# Reading an antibody interface with a DUF2218 protein, one mutation at a time

The target is a small DUF2218 domain-containing protein. The site in question combines helices, strands and loops, offering a nonpolar patch with charged side chains beside it.

Target sequence: MKSTTHLLTNDGKRIAKRLVNHWKHKFEVQETEQDFKILMPTATITLAPETEQLNVAIDSQLDDHNHLEKVVLDHLNRMAQQEFQVEWQH

Starting antibody Fv: VH: QVQLVQSGAEVKKPGASVKVSCKASGYTFTSYRIHWVRQAPGQGLEWMGYINPNNGNTKYAQNFQDRVTMTRDTSISTAYMELSRLRSDDTAVYYCARNTRPGGSDGFQYWGQGTTVTVSS VL: DIVMSQSPSSLSASVGDRVTITCKSSQSLFEDIVGVNLLAWYQQKPGKSPKLLIYWASRRASGVPDRFSGSGSGTDFTLTISSLQPEDFATYYCQQYYSGVTFGQGTKLEIK

The two are predicted to dock like this:
Amino acid sequence: MKSTTHLLTNDGKRIAKRLVNHWKHKFEVQETEQDFKILMPTATITLAPETEQLNVAIDSQLDDHNHLEKVVLDHLNRMAQQEFQVEWQH
Amino acid sequence: QVQLVQSGAEVKKPGASVKVSCKASGYTFTSYRIHWVRQAPGQGLEWMGYINPNNGNTKYAQNFQDRVTMTRDTSISTAYMELSRLRSDDTAVYYCARNTRPGGSDGFQYWGQGTTVTVSS
Amino acid sequence: DIVMSQSPSSLSASVGDRVTITCKSSQSLFEDIVGVNLLAWYQQKPGKSPKLLIYWASRRASGVPDRFSGSGSGTDFTLTISSLQPEDFATYYCQQYYSGVTFGQGTKLEIK
């Protein structure tokens, strides 16, 4: 199942990089010119910063999307020191 | 179709080194870790470590830390495992294996055919 | 290092029997970020490479017959063969991949 959302922010690259650095000790991470990827056992998280938003995708092998969506958002909120309100698309 | 094809059998004397190759095909070589696992005659499976072919980073099992080197050549999609200061209890079949998914946090779906290394005086 | 202990070391069973093999880890294998246990089961026949049967403790790998199932969580895991077939005689290994990789010592299954 693929879940997508975006965070309204001008600071997407910094937020994404902080999350990648937080999780790089637990999961394999990759950086390209366009995005950051976090390779988890069941899913790939893609963080793609733009000027006015941070795009977030979760491509999961599990049907239950709620747990990982919550975990990812909670961590992004902590990295940004801000609480984002989002709607996930499936 | 994913394939891992290993180099042929080796006979070595104690104190020598052996380098086993694992040529990958049928997938993007740099996207998946290559693990090395050995099995002594009549014994169980023993993990030796992995290499990430994308960046060359390795993690070795503690028992092999001093003697194993894992490398890769991305131009020919080949991983290598070299074991130095061989002794008779290094006699085993050596396997390369690949994870099911990128990122290396799931079981090993694909295995090489194995390379028999015999260490005898 | 995470220690993996399998039980029994060997067993004999007849075609059609239900067989259960257990695996215990010295630490929990539950990865709470993704909500799965990082444990796999393999079958190995003499002279052959291991074959992945089960991953995430309970998911069958592609092409694995329905008679193979995995269960358990945390530190205690079970592989069950619901109706043993002649081709199922083999050695079975559990594997943790939570931190590094460790295999259990193996369980040799012999058909009577």

Binder residues carry H: for the heavy chain or L: for the light chain, and unprefixed residues belong to the target. Numbering runs sequentially along each chain. All structures here are modelled, and every effect on binding is computed from them rather than measured.

At the start, the light chain covers the patch around Phe27, Met40 and Pro41, while the heavy chain reaches Glu28, Pro41 and Gln61. Each variant makes one mutation in the incumbent, the best design so far.

## 1. L:V34S

With L:V34S, the binder is predicted to grip the target about as well as before. In CDR-L1, L:Val34 rests against Met40, Pro41 and Thr42. The smaller, polar serine gives up Met40, while nearby L:Glu31 picks up Phe27, perhaps in compensation. The starting design remains the incumbent.

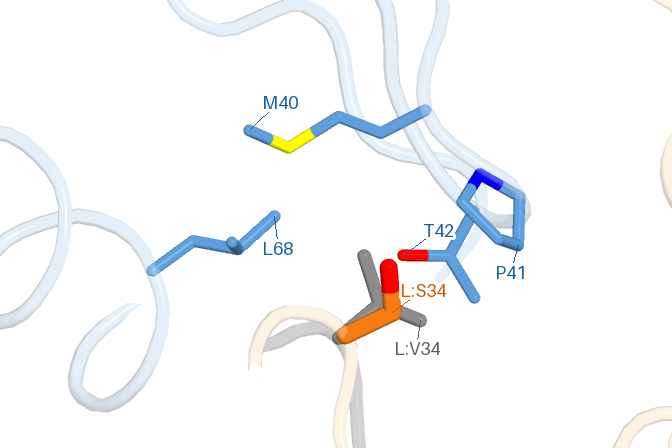
L:V34S beside Met40, Pro41 and Thr42, with the old side chain gray, the new one orange and target residues blue. Each close-up shows one of several predicted models, with close polar atoms joined by dashes; some don't hold up in repeat predictions, and the text doesn't count them.

## 2. H:R101L

H:R101L makes predicted binding deteriorate sharply. In CDR-H3, H:Arg101 hydrogen-bonds to the Pro41 backbone and leans on Gln61. Leucine still meets Gln61, but its side chain cannot donate a hydrogen bond, a likely part of the cost. Arginine stays.

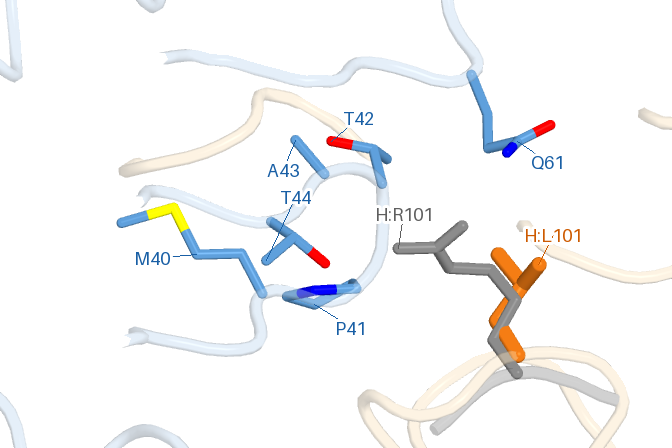
H:R101L with Pro41, Thr42 and Gln61.

## 3. H:R101G

The H:R101G variant's affinity is estimated to be lower than the incumbent's, so it is set aside. Glycine loses both the Pro41 bond and the Gln61 contact, yet costs less than leucine. An ill-suited greasy group may be more disruptive here than an empty space.

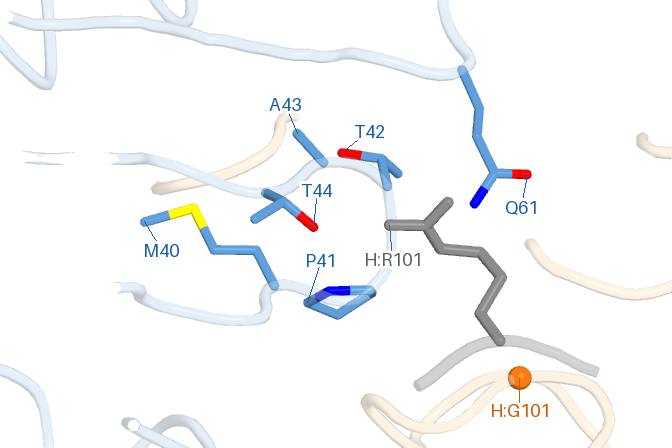
H:R101G with Pro41, Thr42 and Gln61.

## 4. L:I33A

With L:I33A, the modelled grip weakens. L:Ile33 of CDR-L1 nestles among Trp23, Lys26, Phe27, Met40 and Val71, and its backbone hydrogen-bonds to His67. Alanine retains only Phe27, which L:Glu31 now touches too. A methyl group may be too small to seat the loop for that backbone bond. Isoleucine is kept.

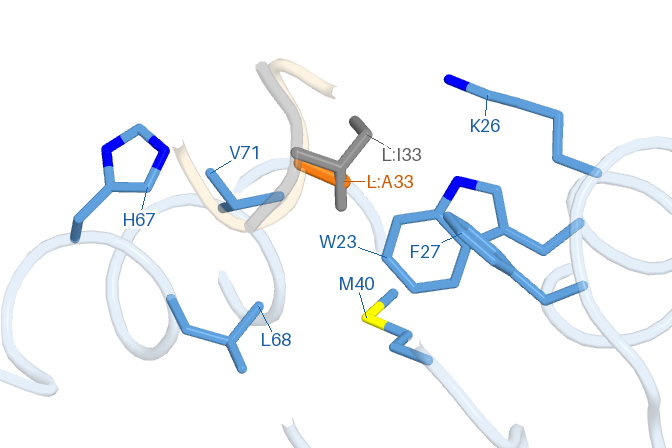
L:I33A among Trp23, Phe27, Met40, His67 and Val71.

## 5. H:N54R

H:N54R improves predicted binding over the incumbent. In CDR-H2, H:Asn54 has no lasting contact with the target, whereas arginine lies against Gln30 on a strand. Its longer reach plausibly extends the interface, and this variant becomes the incumbent.

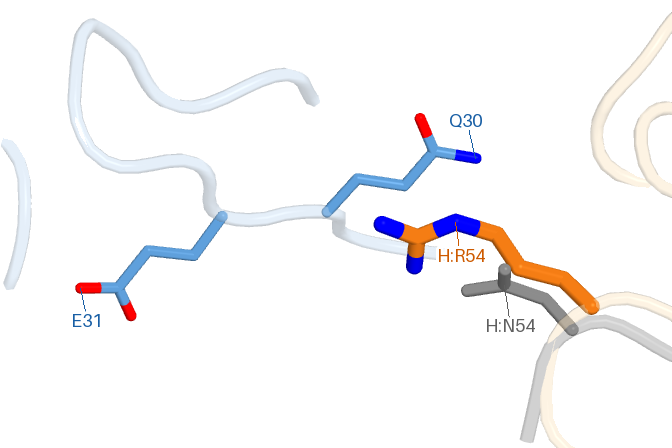
H:N54R near the target's Gln30 and Glu31.

## 6. H:G103R

The H:G103R variant's estimated affinity falls far below the incumbent's. H:Gly103 in CDR-H3 only grazes Glu28 and Leu39. The arginine variant cannot be placed reliably on the target, so its contacts are unknown. The loop may need glycine's small size or flexibility, and glycine remains.

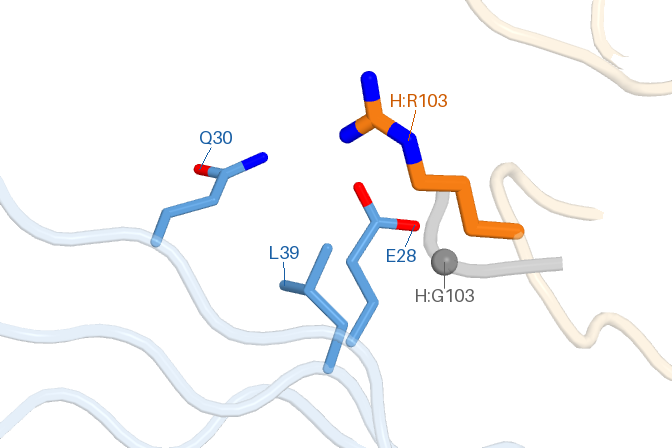
H:G103R with Glu28, Gln30 and Leu39.

## 7. H:G107D

With H:G107D, the binder is expected to hold the target more tightly. Neither residue at this CDR-H3 position makes a persistent target contact, and both L:Val34 and L:Trp56 lose touch with Pro41. The contacts do not explain the gain. The mutation joins H:N54R in the incumbent.

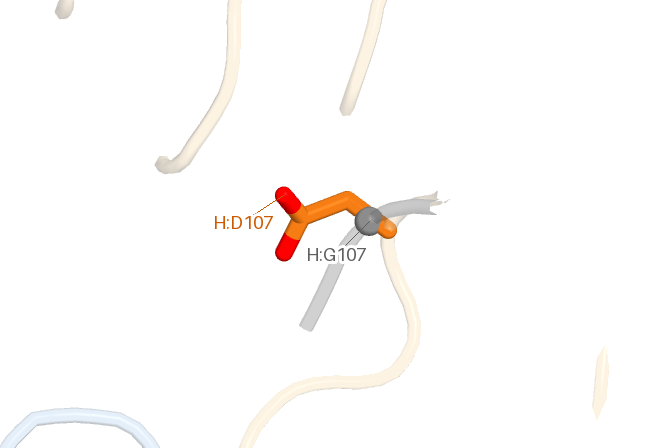
H:G107D, with no target residue near enough to draw.

## 8. H:S105T

After H:S105T, computed binding holds steady. H:Ser105 in CDR-H3 sits against Pro41. Threonine, with its extra methyl group, loses that contact, but L:Val34 regains Pro41, possibly balancing the change. The incumbent keeps serine.

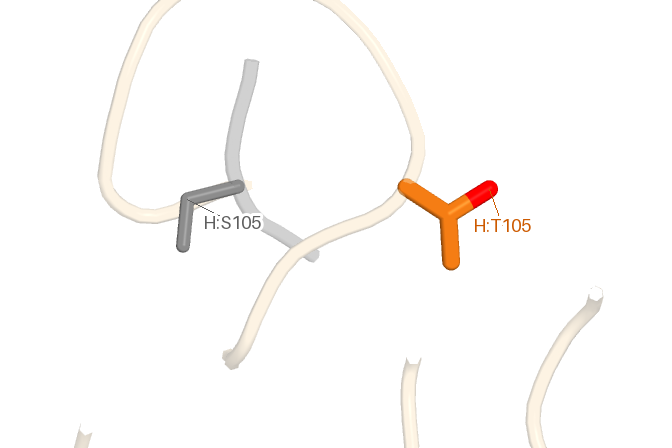
H:S105T, with the old binder overlaid on the new pose and no target residue near enough to draw.

## 9. L:V36M

The L:V36M variant's affinity is estimated to be below the incumbent's. Valine and methionine both meet Thr42 and Leu62 from CDR-L1, so the contacts offer no explanation. A longer, more flexible chain may cost more to hold still without finding new partners. Valine stays.

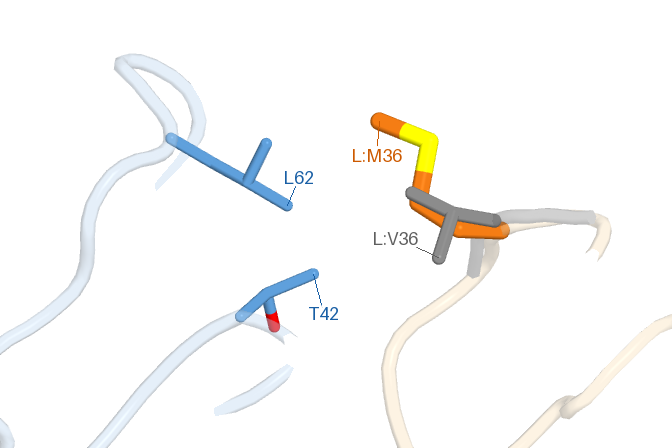
L:V36M beside Thr42 and Leu62.

## 10. H:G104P

With H:G104P, the predicted grip strengthens. H:Gly104 in CDR-H3 merely brushes Pro41, but proline fits against Phe27, Leu39, Met40 and Pro41, and L:Val34 recovers its own Pro41 contact. The compact ring probably suits this nonpolar patch and may also stiffen the loop. The mutation is carried forward.

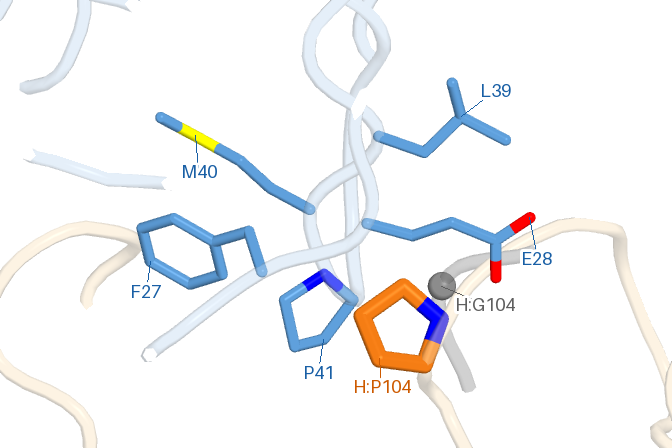
H:G104P with Phe27, Leu39, Met40 and Pro41.

## 11. H:R33T

H:R33T causes a steep drop in predicted binding. H:Arg33 of CDR-H1 forms a salt bridge with Glu28, while the short, neutral threonine finds no stable partner. H:Pro104 and H:Ser105 also lose Pro41. H:Arg54 takes up a salt bridge with Glu28, apparently a poor substitute. The incumbent stands.

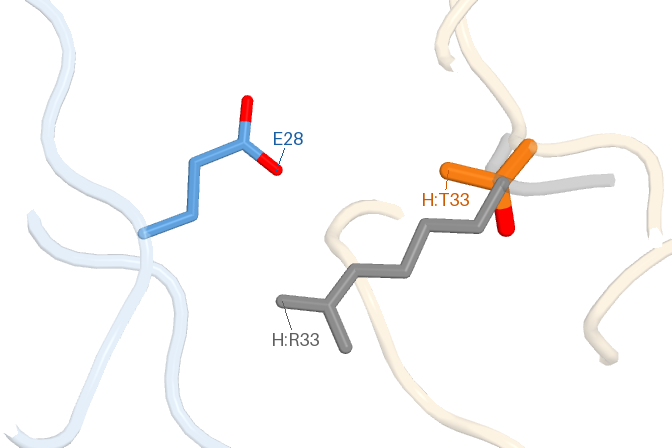
H:R33T near Glu28.

## 12. H:R54K

The H:R54K variant's estimated affinity is close to the incumbent's. In the incumbent, H:Arg54 touches Gln30 and hydrogen-bonds to the Val29 backbone. Lysine keeps only Gln30, suggesting that a long, positive side chain matters more than that bond. Arginine is retained.

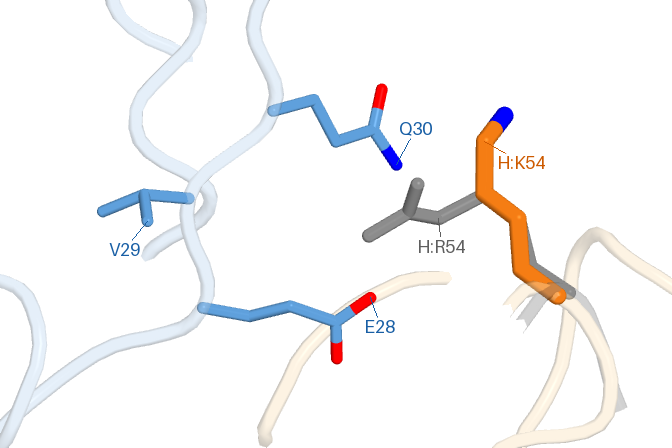
H:R54K alongside Glu28, Val29 and Gln30.

## 13. L:I33N

With L:I33N, the modelled grip is about the same. Asparagine loses Trp23 and Met40 but preserves Phe27, Val71 and the backbone bond to His67. Elsewhere, L:Tyr98 gains a hydrogen bond to Lys26, and L:Val34 loses Pro41. Holding on to Val71 and His67 may be why asparagine is tolerated where alanine is not. Isoleucine stays in the incumbent.

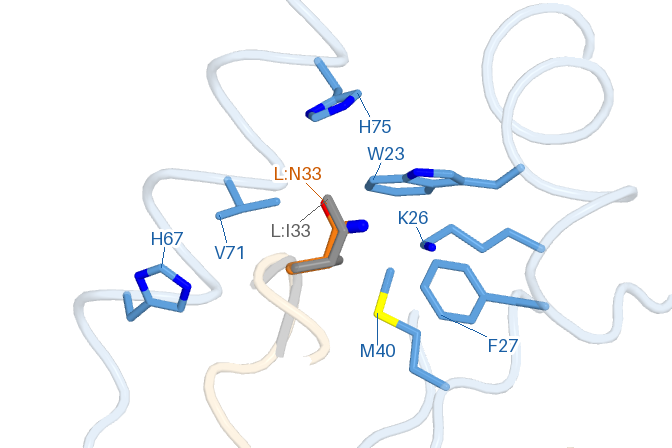
L:I33N among Trp23, Phe27, Met40, His67 and Val71.

## 14. H:S105T alongside H:Pro104

H:S105T, now made next to proline, worsens computed binding. Both serine and threonine touch Pro41, so the contacts leave this unexplained. The same mutation is neutral beside glycine in variant 8, which suggests that a stiffer loop has less room for a branched side chain. Serine remains.

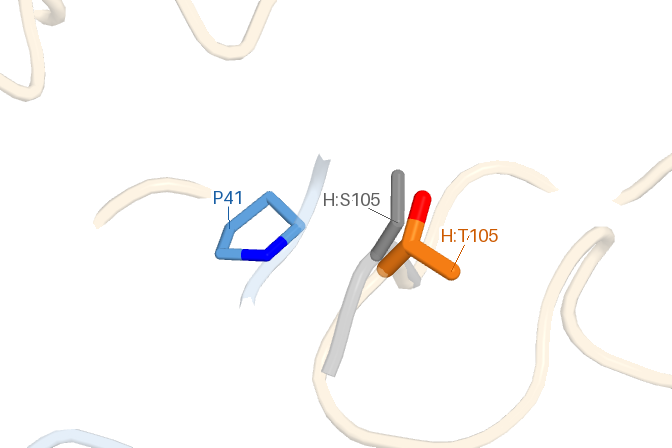
H:S105T next to Pro41.

## 15. H:P104L

The H:P104L variant's affinity is estimated to be far lower than the incumbent's. Leucine keeps Leu39 and meets Glu28, but abandons Phe27, Met40 and Pro41. The salt bridge from H:Arg33 to Glu28 disappears, as does the contact of L:Glu31 with Phe27. The bulkier side chain seems to disturb its neighbours, and proline is kept.

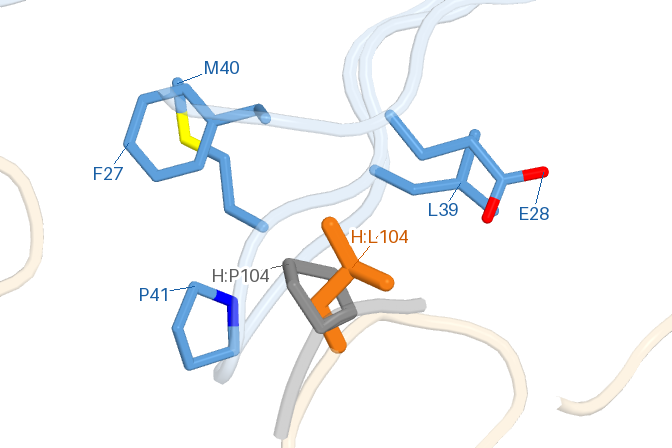
H:P104L with Phe27, Glu28, Leu39, Met40 and Pro41.

## 16. L:E31W

With L:E31W, the binder is predicted to grip much more weakly. L:Glu31 in CDR-L1 forms a salt bridge with Lys26 and touches Phe27. Tryptophan lies against Lys26, Phe27 and Pro41 but has no charge to pair. L:Ile33 also loses Val71, and L:Val34 trades Thr42 for Phe27. Added nonpolar surface apparently cannot repay these losses, so glutamate stays.

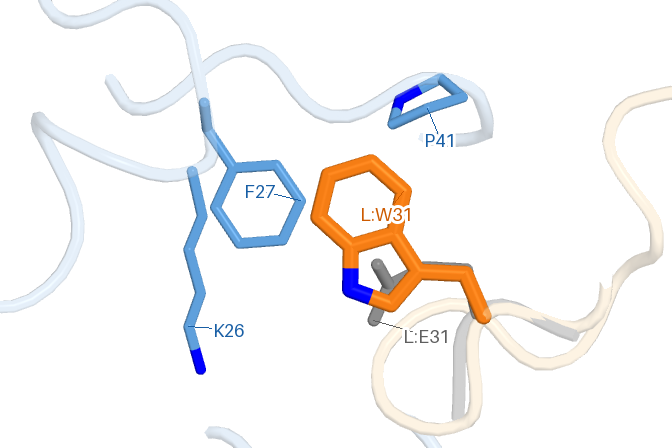
L:E31W beside Lys26, Phe27 and Pro41.

## 17. L:L38I

L:L38I lowers predicted binding relative to the incumbent. Both isomers reach Pro41 from CDR-L1. L:Val34 loses Pro41 and L:Tyr98 gains a hydrogen bond to Lys26, but the neutral variant 13 shows those shifts too, so they do not settle the cause. Branching nearer the backbone may fit less well. Leucine is retained.

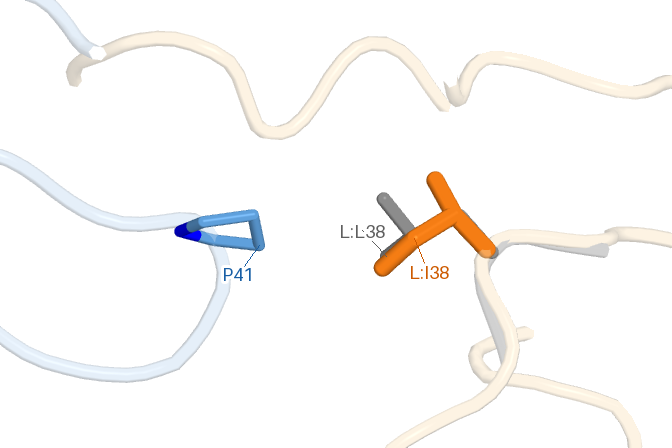
L:L38I next to Pro41.

## What this target wants from a binder

The best design overall carries H:N54R, H:G104P and H:G107D. It is predicted to bind far better than the start, and its interface is modelled with confidence.

Final sequence: VH: QVQLVQSGAEVKKPGASVKVSCKASGYTFTSYRIHWVRQAPGQGLEWMGYINPRNGNTKYAQNFQDRVTMTRDTSISTAYMELSRLRSDDTAVYYCARNTRPGPSDDFQYWGQGTTVTVSS VL: DIVMSQSPSSLSASVGDRVTITCKSSQSLFEDIVGVNLLAWYQQKPGKSPKLLIYWASRRASGVPDRFSGSGSGTDFTLTISSLQPEDFATYYCQQYYSGVTFGQGTKLEIK

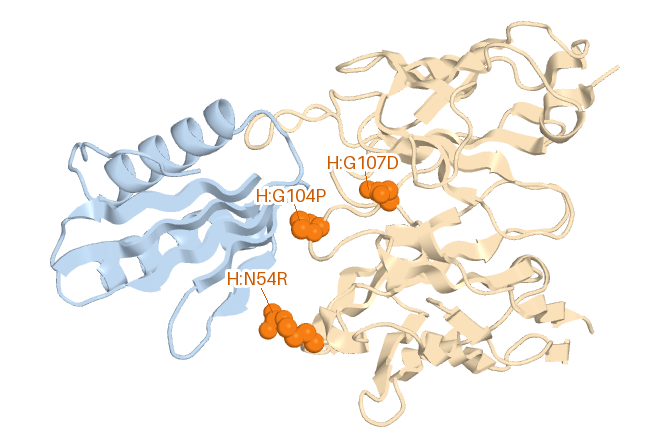
The final complex, with the target pale blue, the binder pale orange and the side chains from H:N54R, H:G104P and H:G107D as orange spheres.

The predictions favor a close nonpolar fit flanked by matched charges. H:Arg33 pairs with Glu28, which also hydrogen-bonds to H:Asn52, and L:Glu31 pairs with Lys26. The compact ring of H:Pro104 covers Phe27 and Leu39 through Pro41, while L:Val36, L:Leu38 and L:Trp56 line the surface around Pro41, Thr42 and Leu62. L:33 appears to need enough side chain to reach Val71 and support the His67 backbone bond, whether isoleucine or asparagine. L:34 accepts valine or serine.

They also favor a long, positive residue at H:54 near Gln30, along with H:Arg101, H:Gly103, H:Ser105 and H:Asp107 in CDR-H3. Neither H:Arg101 nor H:Asp107 has a steady contact in the final complex, so their roles there may be indirect.

The changes to avoid, by these predictions, are removing either salt bridge, putting bulky residues at H:103 or H:104, shrinking L:33 to alanine, and replacing H:Arg101 with leucine or glycine. Even conservative swaps at L:36, L:38 and H:105 can cost predicted affinity while touching the same target residues.